# Substitutions in an antibody Fv against a T9SS type A sorting domain-containing protein

The target was a bacterial T9SS type A sorting domain-containing protein: MKRLESYHLSQNYPNPFNPCTEISYHLPKPSFVTLKVYDVLGREMMTLVNEKKPAGTYKINLNALGLESGIYFYQLKTEDFTEKKKMILLK

The starting Fv, numbered sequentially along each chain, was: VH: EVQLVESGGGLVQPGGSLRLSCAASGFNFKEYIMHWVRQAPGKGLEWVASIAPYRQKAYYADSVKGRFTISADTSKNTAYLQMNSLRAEDTAVYYCARTPPTPGLDYWGQGTLVTVSS VL: DIQMTQSPSSLSASVGDRVTITCRASQSILHFLAWYQQKPGKAPKLLIYSADERESGVPSRFSGSRSGTDFTLTISSLQPEDFATYYCQQSYGYSLTFGQGTKVEIK

Predicted complex (target, then binder):
């Protein structure tokens, strides 16, 4: 299996989702990672990752039982990388 | 330290009612989904109900719909299971458990026994 | 509802054996599968979440894997303390469903 040489945040799958989706990301080096979910107004809804992680590819299962249908954003943030993607919850 | 403590189990006659409590501590209660899972004597695990406390969104197994109500009081960090119209097949140890935003029932209480018998 | 078919229902094995327990989901559940260990008179304990992620404090001899809708728990070298009943559980969607359990007995 080949290692990615750069940070990567995948589009969640499935999308739209109801109520479960998976998010993948890749760290080319050890990083302190935050992965958070926001609504369209930028309000923080939940934190999926908030810790130091070694280099590698990671899979996060998101269960949105506590959220309402709508558009949300998830953001991966490290010291060297920030990326945000949109996801659509259809209950 | 995360703790979940069930209470309220006991002996009750068929058709009766009982209310279980699950007192939670050591974590931000609003951020977790709370669950009741039961286990009849000598049998496997059976999911009963779940609640997302922030939105008060509740979900039930078909076997208990219309008879059981799960609720949560975020000011007391406590989930409840109101059990009405109890039947012999509801006899079980009732566990409460939580799910973080990433799945898995990572903490369970010790369970409380409910016996439905004449 | 999503059905979880777990096999075998029981097995006997010796200390040091490799033990494999399987679950099959009736539909795709992605990686929304967990494994639990339960000893008599105790609450279940989470071993594996997200199909293949070991919970903190779980010995490395426990591992999980997924192939489509087939999921496997493996104990690479069975220890005396591994005598227990094991359950798989799906958490895809609005309901939770457990497999019927596998009782592991050590000879």
């Amino acid at each position: 299996m080949k290692r990615l040489e750069s940070y990567h945040l995948s589009q969640n799958y499935p999308n739209p989702f109801n109520p479960c989706t998976e998010i993948s990301y890749h760290l080319p080096k050890p990083s302190f990672v935050t992965l958070k979910v926001y609504d369209v107004l930028g309000r923080e809804m939940m934190t999926l990752v908030n810790e130091k992680k070694p280099a590698g590819t990671y899979k996060i299962n998101l269960n949105a039982l506590g959220l309402e249908s709508g558009i949300y954003f998830y953001q991966l943030k490290t010291e060297d990388f920030t990326e945000k993607k949109k996801m659509i919850l259809l209950k | 330290e995360v703790q979940l403590v069930e209470s309220g189990g006991g002996l009750v006659q068929p058709g009766g009612s009982l209310r279980l409590s699950c007192a939670a501590s050591g974590f931000n209660f609003k951020e977790y989904i709370m669950h009741w899972v039961r286990q009849a004597p000598g049998k496997g695990l059976e999911w009963v109900a779940s609640i997302a406390p922030y939105r008060q969104k509740a979900y039930y197994a078909d076997s208990v719909k219309g008879r059981f109500t799960i609720s949560a009081d975020t000011s007391k960090n406590t989930a409840y299971l109101q059990m009405n119209s109890l039947r012999a097949e509801d006899t079980a140890v009732y566990y409460c458990a939580r799910t973080p935003p990433t799945p898995g029932l990572d903490y369970w209480g010790q369970g409380t026994l409910v016996t439905v018998s004449s | 509802d999503i059905q979880m078919t777990q096999s075998p229902s029981s097995l006997s094995a010796s200390v040091g054996d490799r033990v494999t327990i399987t679950c099959r989901a009736s539909q795709s559940i992605l990686h929304f599968l967990a494994w639990y260990q339960q000893k008599p008179g105790k609450a279940p304990k989470l071993l594996i979440y997200s199909a293949d992620e070991r919970e903190s404090g779980v010995p490395s001899r426990f591992s999980g894997s997924r192939s489509g809708t087939d999921f496997t728990l493996t104990i690479s070298s069975l220890q005396p303390e591994d005598f227990a009943t094991y359950y798989c559980q799906q958490s895809y969607g609005y309901s939770l469903t457990f497999g019927q359990g596998t009782k592991v007995e050590i000879k």

Every structure here was predicted, and every binding outcome was computed from those structures rather than measured.

Step 1. VH R55N + VL H31S was expected to help, and the result became the working design. In CDR-H2, arginine had only grazed the target, whereas asparagine packed against target G66 and hydrogen-bonded to its backbone. In CDR-L1, serine gave up histidine's packing but kept its hydrogen bonds and added side-chain bonds to target K59 and N61. Compact polar groups may have fitted these sites more closely, though neither substitution was tested alone.

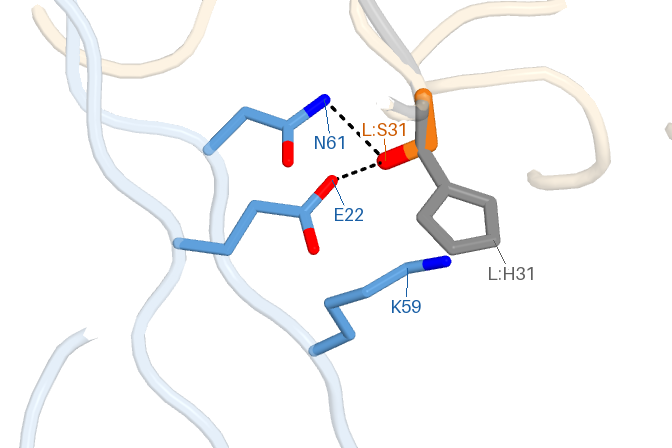
VL H31S beside target E22, K59 and N61, with the old side chain in gray, the new one in orange and target residues in blue. Here and below, any dashes link polar atoms that lie close in one sampled model; the text follows the consensus of the predictions, so the two can differ.

Step 2. VH N55Y + VL L30Y was expected to hurt and was discarded. The CDR-H2 tyrosine lay against target M45, L67 and E68 but lost the hydrogen bond to G66. In CDR-L1, VL L30 had rested on target E22, while its replacement found no stable partner, and neighbouring VL S31 lost bonds to target E22 and K59. The new aromatic packing apparently did not repay these losses.

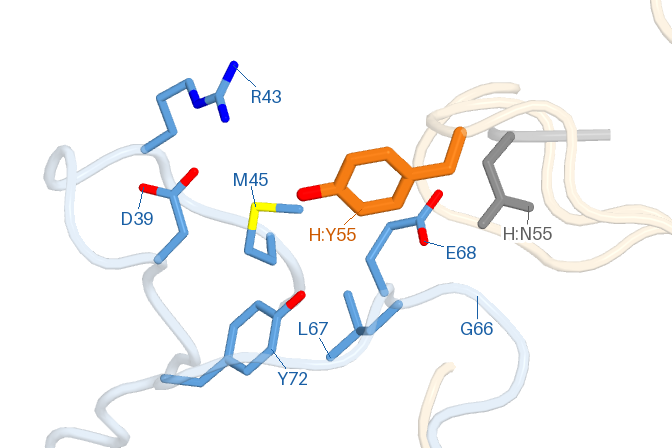
VH N55Y near target M45, G66, L67 and E68.

Step 3. The CDR-L1 pair VL S31I + F32L was expected to hurt badly. The complex could not be modelled with confidence, so there were no new contacts to interpret. Serine had hydrogen-bonded to target E22, K59 and N61, and phenylalanine had covered target C20, T21, N61 and L62. Removing the hydroxyl and the ring together may have cost the loop its anchorage.

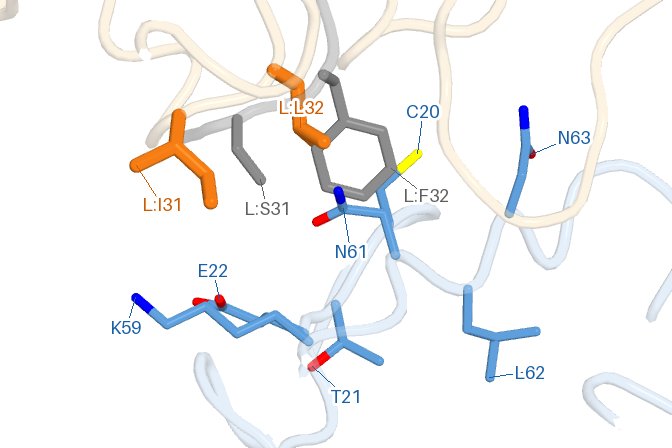
VL S31I + F32L with target C20, T21, E22, K59, N61 and L62.

Step 4. VL S31T + G93F was expected to hurt. Threonine, which also carries a hydroxyl, preserved serine's hydrogen bonds and added packing on target E22 and K59. In CDR-L3, phenylalanine lost the backbone bond that glycine had made to target N63, and VL S91 lost its own. This suggested that the loop needed glycine's small size or flexibility, although the pairing left the cause unproven.

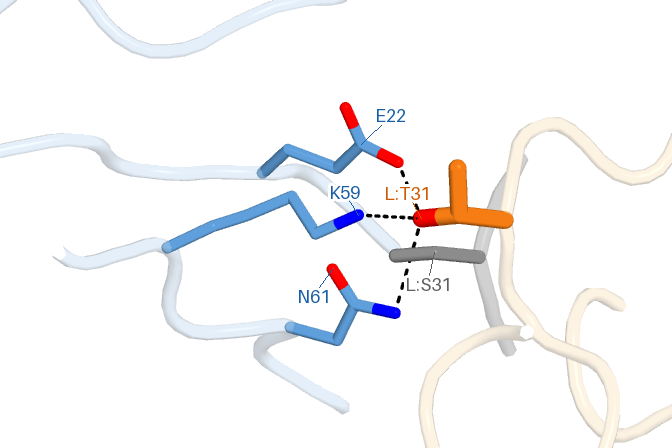
VL S31T beside target E22, K59 and N61.

Step 5. Together, VL L30F + G93M were expected to hurt greatly. Leucine had touched target E22 and the glycine backbone had bonded to target N63, but the variant gave no reliable placement on the target. Extra bulk in CDR-L1, CDR-L3 or both may have interfered, though no contacts could confirm this.

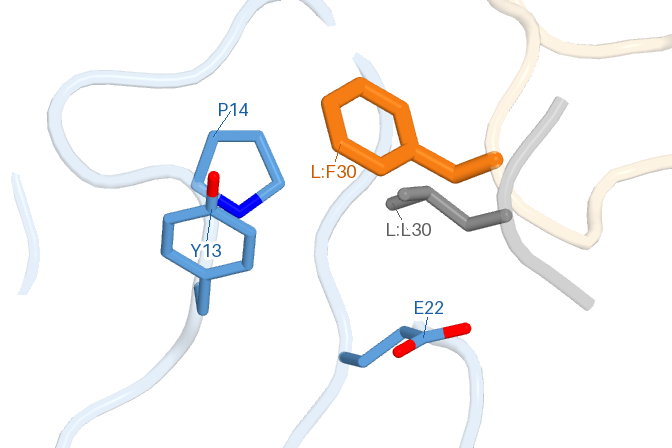
VL L30F near target Y13, P14 and E22.

Step 6. VH I33Y + Y54R was expected to help, and both substitutions joined the working design. In CDR-H1, isoleucine had lacked a consistent contact, while tyrosine packed against target L65 and hydrogen-bonded to the backbone of N63, L65 and G66. In CDR-H2, arginine only brushed target M45, where the old tyrosine had packed. The contacts suggested a gain from a ring long enough to carry a hydroxyl to the target backbone, but the two effects were not separated.

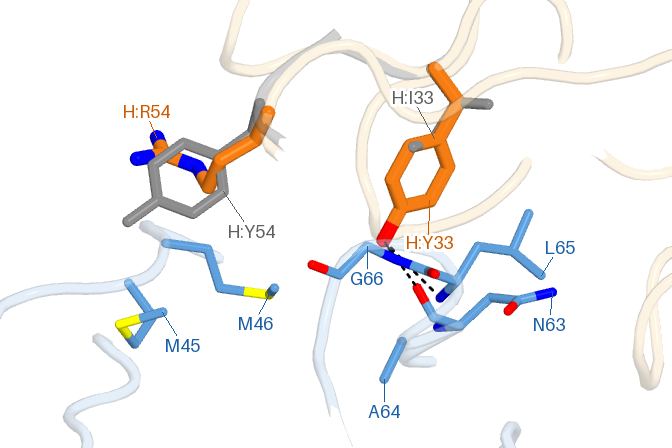
VH I33Y + Y54R with target M45, N63, L65 and G66.

Step 7. In CDR-L3, VL S91N + L96W was expected to help and was carried forward. Asparagine kept serine's backbone bond to target N63, and tryptophan lightly touched target N63 and L65, where leucine had made no lasting contact. In CDR-H3, VH T102 shifted from target L48 to N61 and bonded to its backbone, while VL S31 lost its side-chain bond to that residue. The direct contacts explained little, so the benefit may have come from repositioning neighbouring loops.

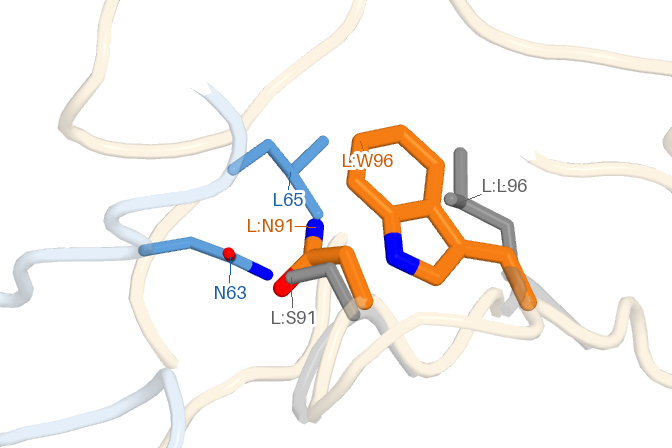
VL S91N + L96W near target N63 and L65.

Step 8. VH A52Q + VL S31N was expected to hurt severely, leaving the working design unchanged. Glutamine in CDR-H2 was as marginal a contact as alanine had been. VL N31 lost serine's backbone bond to target E22 and its bond to K59, and VL L30, VH T102 and VH P103 also lost contacts. Asparagine, though polar, may have been too long for this site, and a contribution from the glutamine could not be excluded.

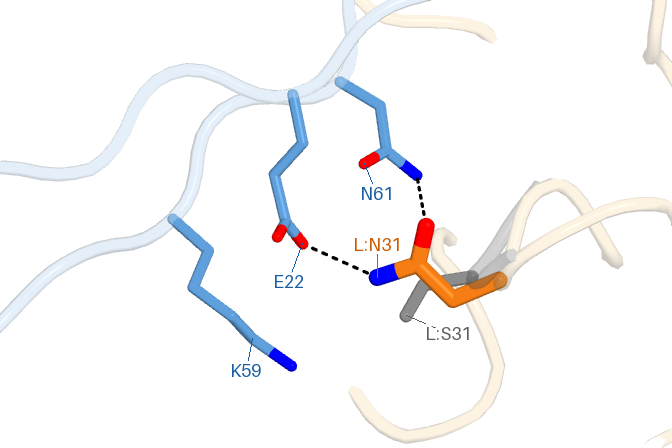
VL S31N beside target E22, K59 and N61.

Step 9. VL S31L + Y94E was expected to hurt. Leucine packed against target E22, but of serine's hydrogen bonds it kept only the backbone bond to N61. In CDR-L3, glutamate formed a salt bridge with target K91 and still touched P19 and L65, yet lost tyrosine's packing and hydrogen bond with target N18. The charge pair seemed insufficient to offset the losses across both sites.

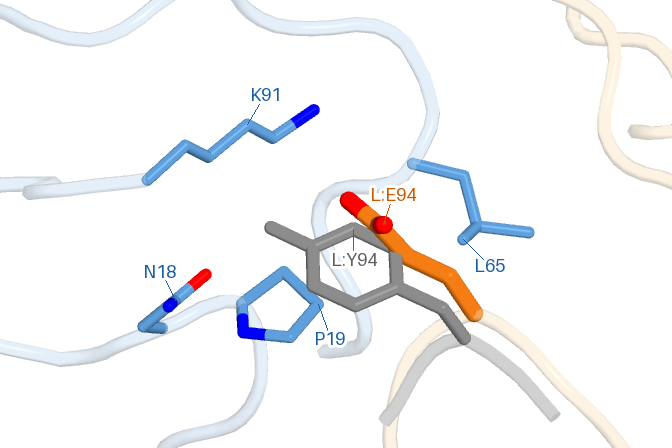
VL Y94E among target N18, P19, L65 and K91.

Step 10. Changing CDR-L1 by VL L30H + S31L was expected to hurt. Histidine lost the packing on target E22, and VL L31 retained only its backbone bond to target N61, as its side chain cannot hydrogen-bond. VL F32 also slipped off target T21, and VH E31 came close to the like-charged target E44. A loosened CDR-L1 was a plausible cause, perhaps compounded by repulsion.

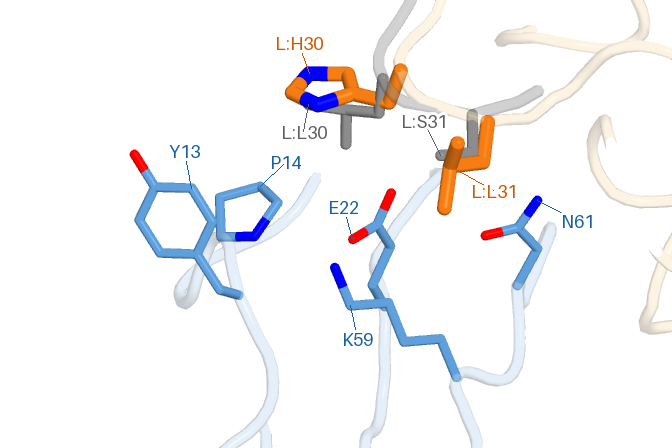
VL L30H + S31L with target Y13, E22, K59 and N61.

Step 11. VH T102I + VL S31N was expected to hurt. In CDR-H3, threonine had packed on target N61 and bonded to its backbone, whereas isoleucine, lacking a hydroxyl, lay against target I60. VL N31 kept the backbone bond to target N61 but none to E22 or K59. Both changes removed hydrogen bonds to the target's strands, and hydrophobic contact appeared to be a poor replacement.

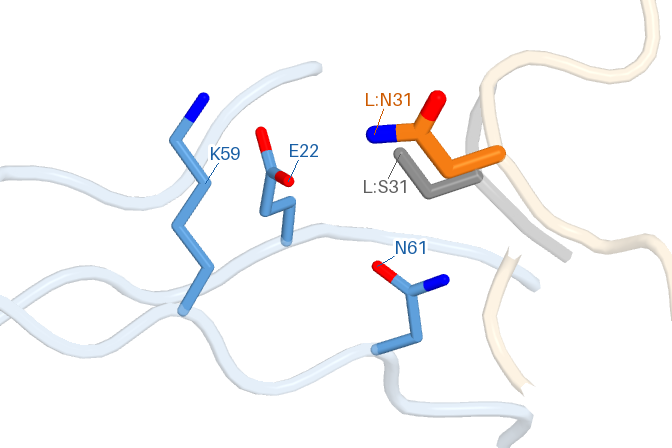
VL S31N with target E22, K59 and N61.

Step 12. The combination VH P103M + VL Y92R was expected to hurt. Proline in CDR-H3 had sat against target N61 and N63, but methionine held no steady contact. In CDR-L3, arginine packed on target C20 as tyrosine had. VH T102 and VL G93 lost their hydrogen bonds to target N61 and N63, respectively. Proline's rigidity may have kept CDR-H3 in shape, though the arginine could also have mattered.

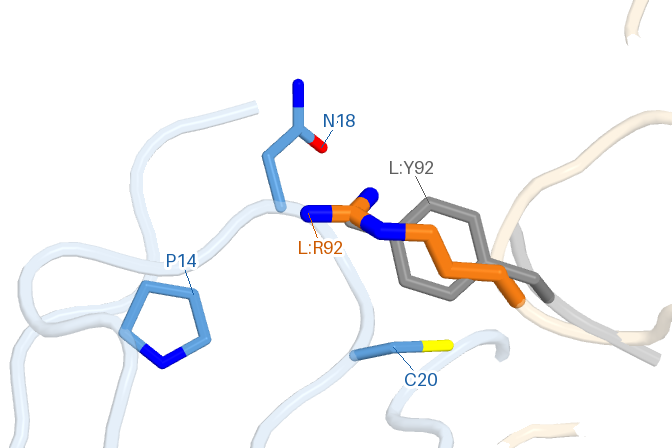
VL Y92R near target P14, N18 and C20.

Step 13. VH N55R + VL S31N was expected to hurt. The restored CDR-H2 arginine kept the hydrogen bond to the backbone of target G66, stopped packing there and formed a salt bridge with E68. VL N31 again lacked the backbone bond to target E22 and the bond to K59, and VL L30 lost its packing. Those recurring losses made CDR-L1 the likelier source of harm.

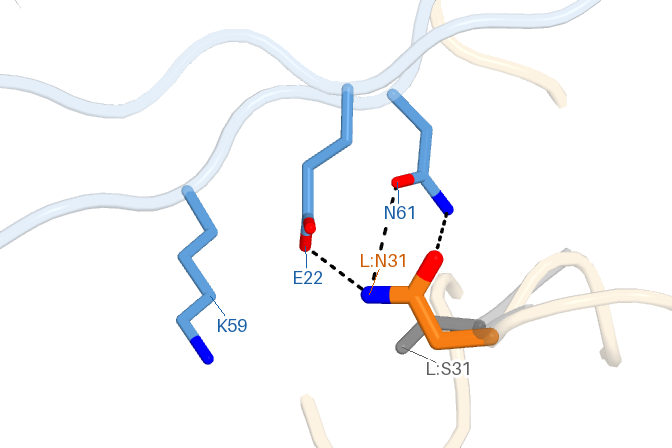
VL S31N next to target E22, K59 and N61.

Step 14. Introducing VH Y33W + P103T was expected to hurt. Tryptophan spread over target N63, A64 and L65 but made none of tyrosine's hydrogen bonds to the backbone. Threonine lost proline's packing, and VH T102 lost its bond to target N61, as in step 12. The pattern fitted a need for the CDR-H1 hydroxyl, the CDR-H3 proline or both.

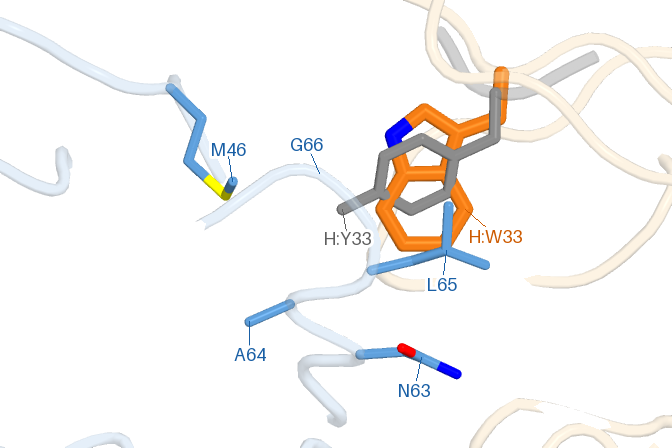
VH Y33W against target N63, A64, L65 and G66.

Step 15. VL S31T + F32N was expected to hurt considerably. Phenylalanine had spanned target C20, T21, N61, L62 and N63, while the small, polar asparagine reached only C20. Threonine lost the backbone bond to target E22 and the bond to K59, both of which it had kept in step 4. That contrast suggested that the broad ring helped seat the whole of CDR-L1 across the target's strands.

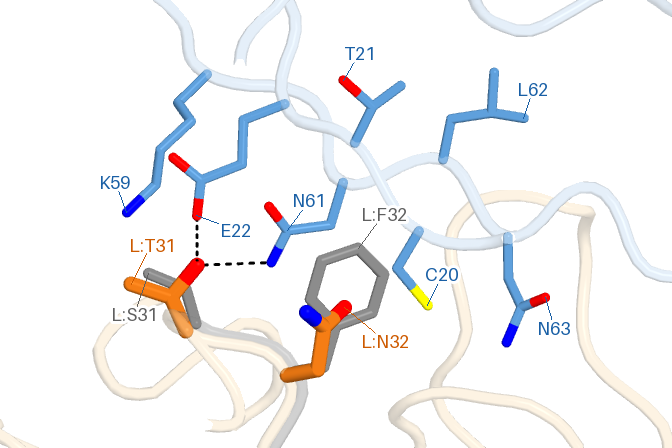
VL S31T + F32N with target C20 to E22, K59 and N61 to N63.

Step 16. VH Y33L + VL G93E was expected to hurt badly. Leucine still touched target L65 but could not reproduce tyrosine's hydrogen bonds. Glutamate lost glycine's backbone bond to target N63, and nearby VL N91 and VL Y94 lost their bonds to target N63 and N18, respectively. As in step 4, a side chain at VL position 93 seemed to disturb CDR-L3 beyond the substituted residue.

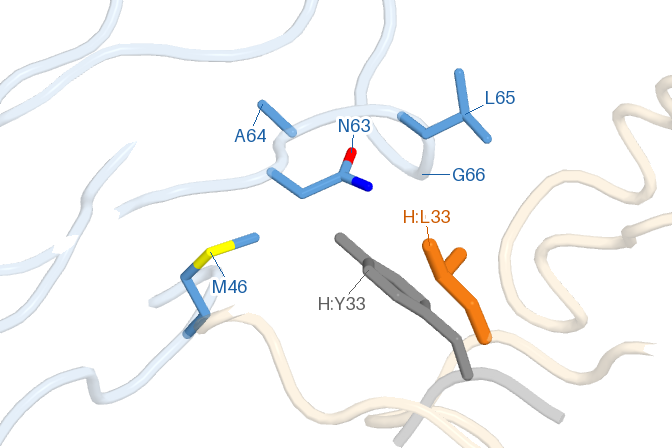
VH Y33L against target N63, A64, L65 and G66.

Step 17. VH K57A + VL Y92F was expected to make little difference and was not kept. In CDR-H2, lysine and alanine both only skimmed the target. In CDR-L3, phenylalanine preserved tyrosine's packing on target C20. Neither the lysine's charge nor this tyrosine's hydroxyl appeared important, even though VH P103 lost contact with target N61 and VL S31 lost its side-chain bond to target E22.

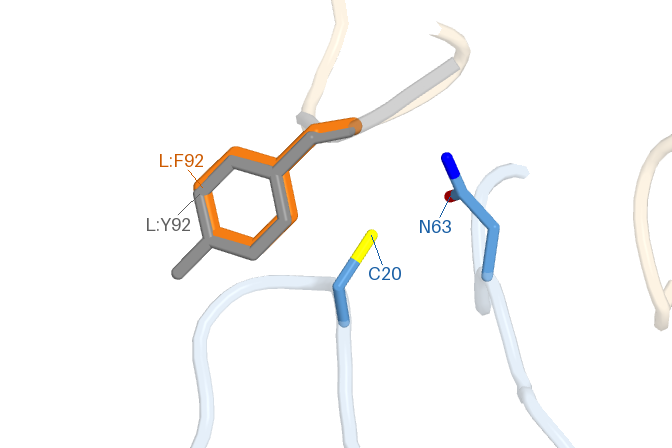
VL Y92F near target C20 and N63.

Step 18. VH T102H + VL W96Y was expected to hurt. Histidine in CDR-H3 only grazed target L48, I60 and N61, giving up threonine's bond to the N61 backbone, and VH P103 lost contact with target N63. Tyrosine in CDR-L3 packed on target L65 more firmly than tryptophan had, which apparently did not compensate for the loosened CDR-H3.

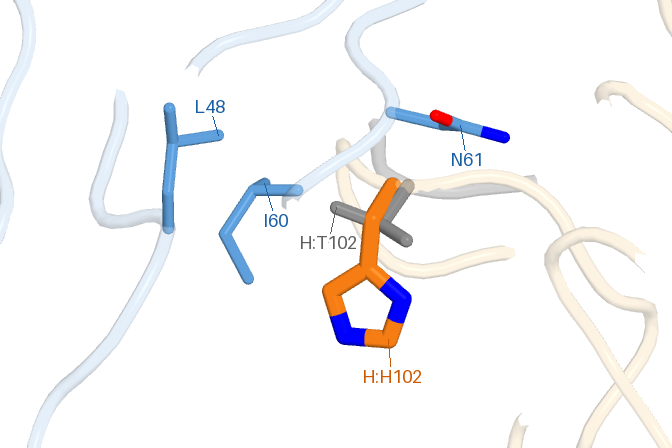
VH T102H near target L48, I60 and N61.

The best design was the working design reached at step 7, carrying VH I33Y + Y54R + R55N and VL H31S + S91N + L96W. Relative to the start, these substitutions together were expected to help greatly, and the interface was predicted with confidence.

Its sequence was: VH: EVQLVESGGGLVQPGGSLRLSCAASGFNFKEYYMHWVRQAPGKGLEWVASIAPRNQKAYYADSVKGRFTISADTSKNTAYLQMNSLRAEDTAVYYCARTPPTPGLDYWGQGTLVTVSS VL: DIQMTQSPSSLSASVGDRVTITCRASQSILSFLAWYQQKPGKAPKLLIYSADERESGVPSRFSGSRSGTDFTLTISSLQPEDFATYYCQQNYGYSWTFGQGTKVEIK

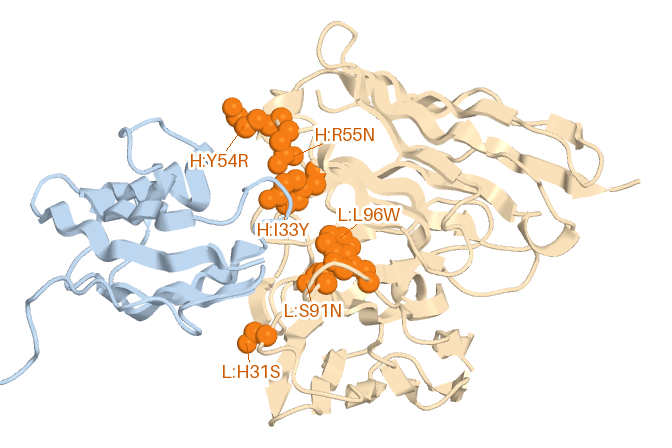
The whole final complex, with the target in pale blue, the binder in pale orange and side chains that differ from the start as orange spheres.

Because substitutions came in pairs, the preferences at single positions remained inferences. On the target strands carrying C20 to E22 and K59 to N63, the predictions favored a small hydroxyl residue at VL 31 beside a broad aromatic ring at VL 32, namely serine and phenylalanine. Around target N61 and N63, they favored threonine at VH 102, proline at VH 103 and glycine at VL 93, an arrangement that preserved hydrogen bonds involving the backbones of both partners.

On the target's loops, the predictions favored side chains that both packed and hydrogen-bonded: tyrosine at VH 33 against target L65, asparagine at VH 55 against target G66 and E68, and tyrosine at VL 94 against target N18 and P19. VH Y59, VH P101 and VL S50 also made contacts but were never varied. VL N91 and W96 were favored as a pair, while VH 57 tolerated alanine and VL 92 tolerated phenylalanine.

The predictions disfavored designs with a larger or hydrophobic residue at VL 31, a ring replacing leucine at VL 30, no ring at VL 32, or an added side chain at VL 93. New salt bridges and extra packing did not rescue variants that had lost the close hydrogen bonds on the target's strands and backbone.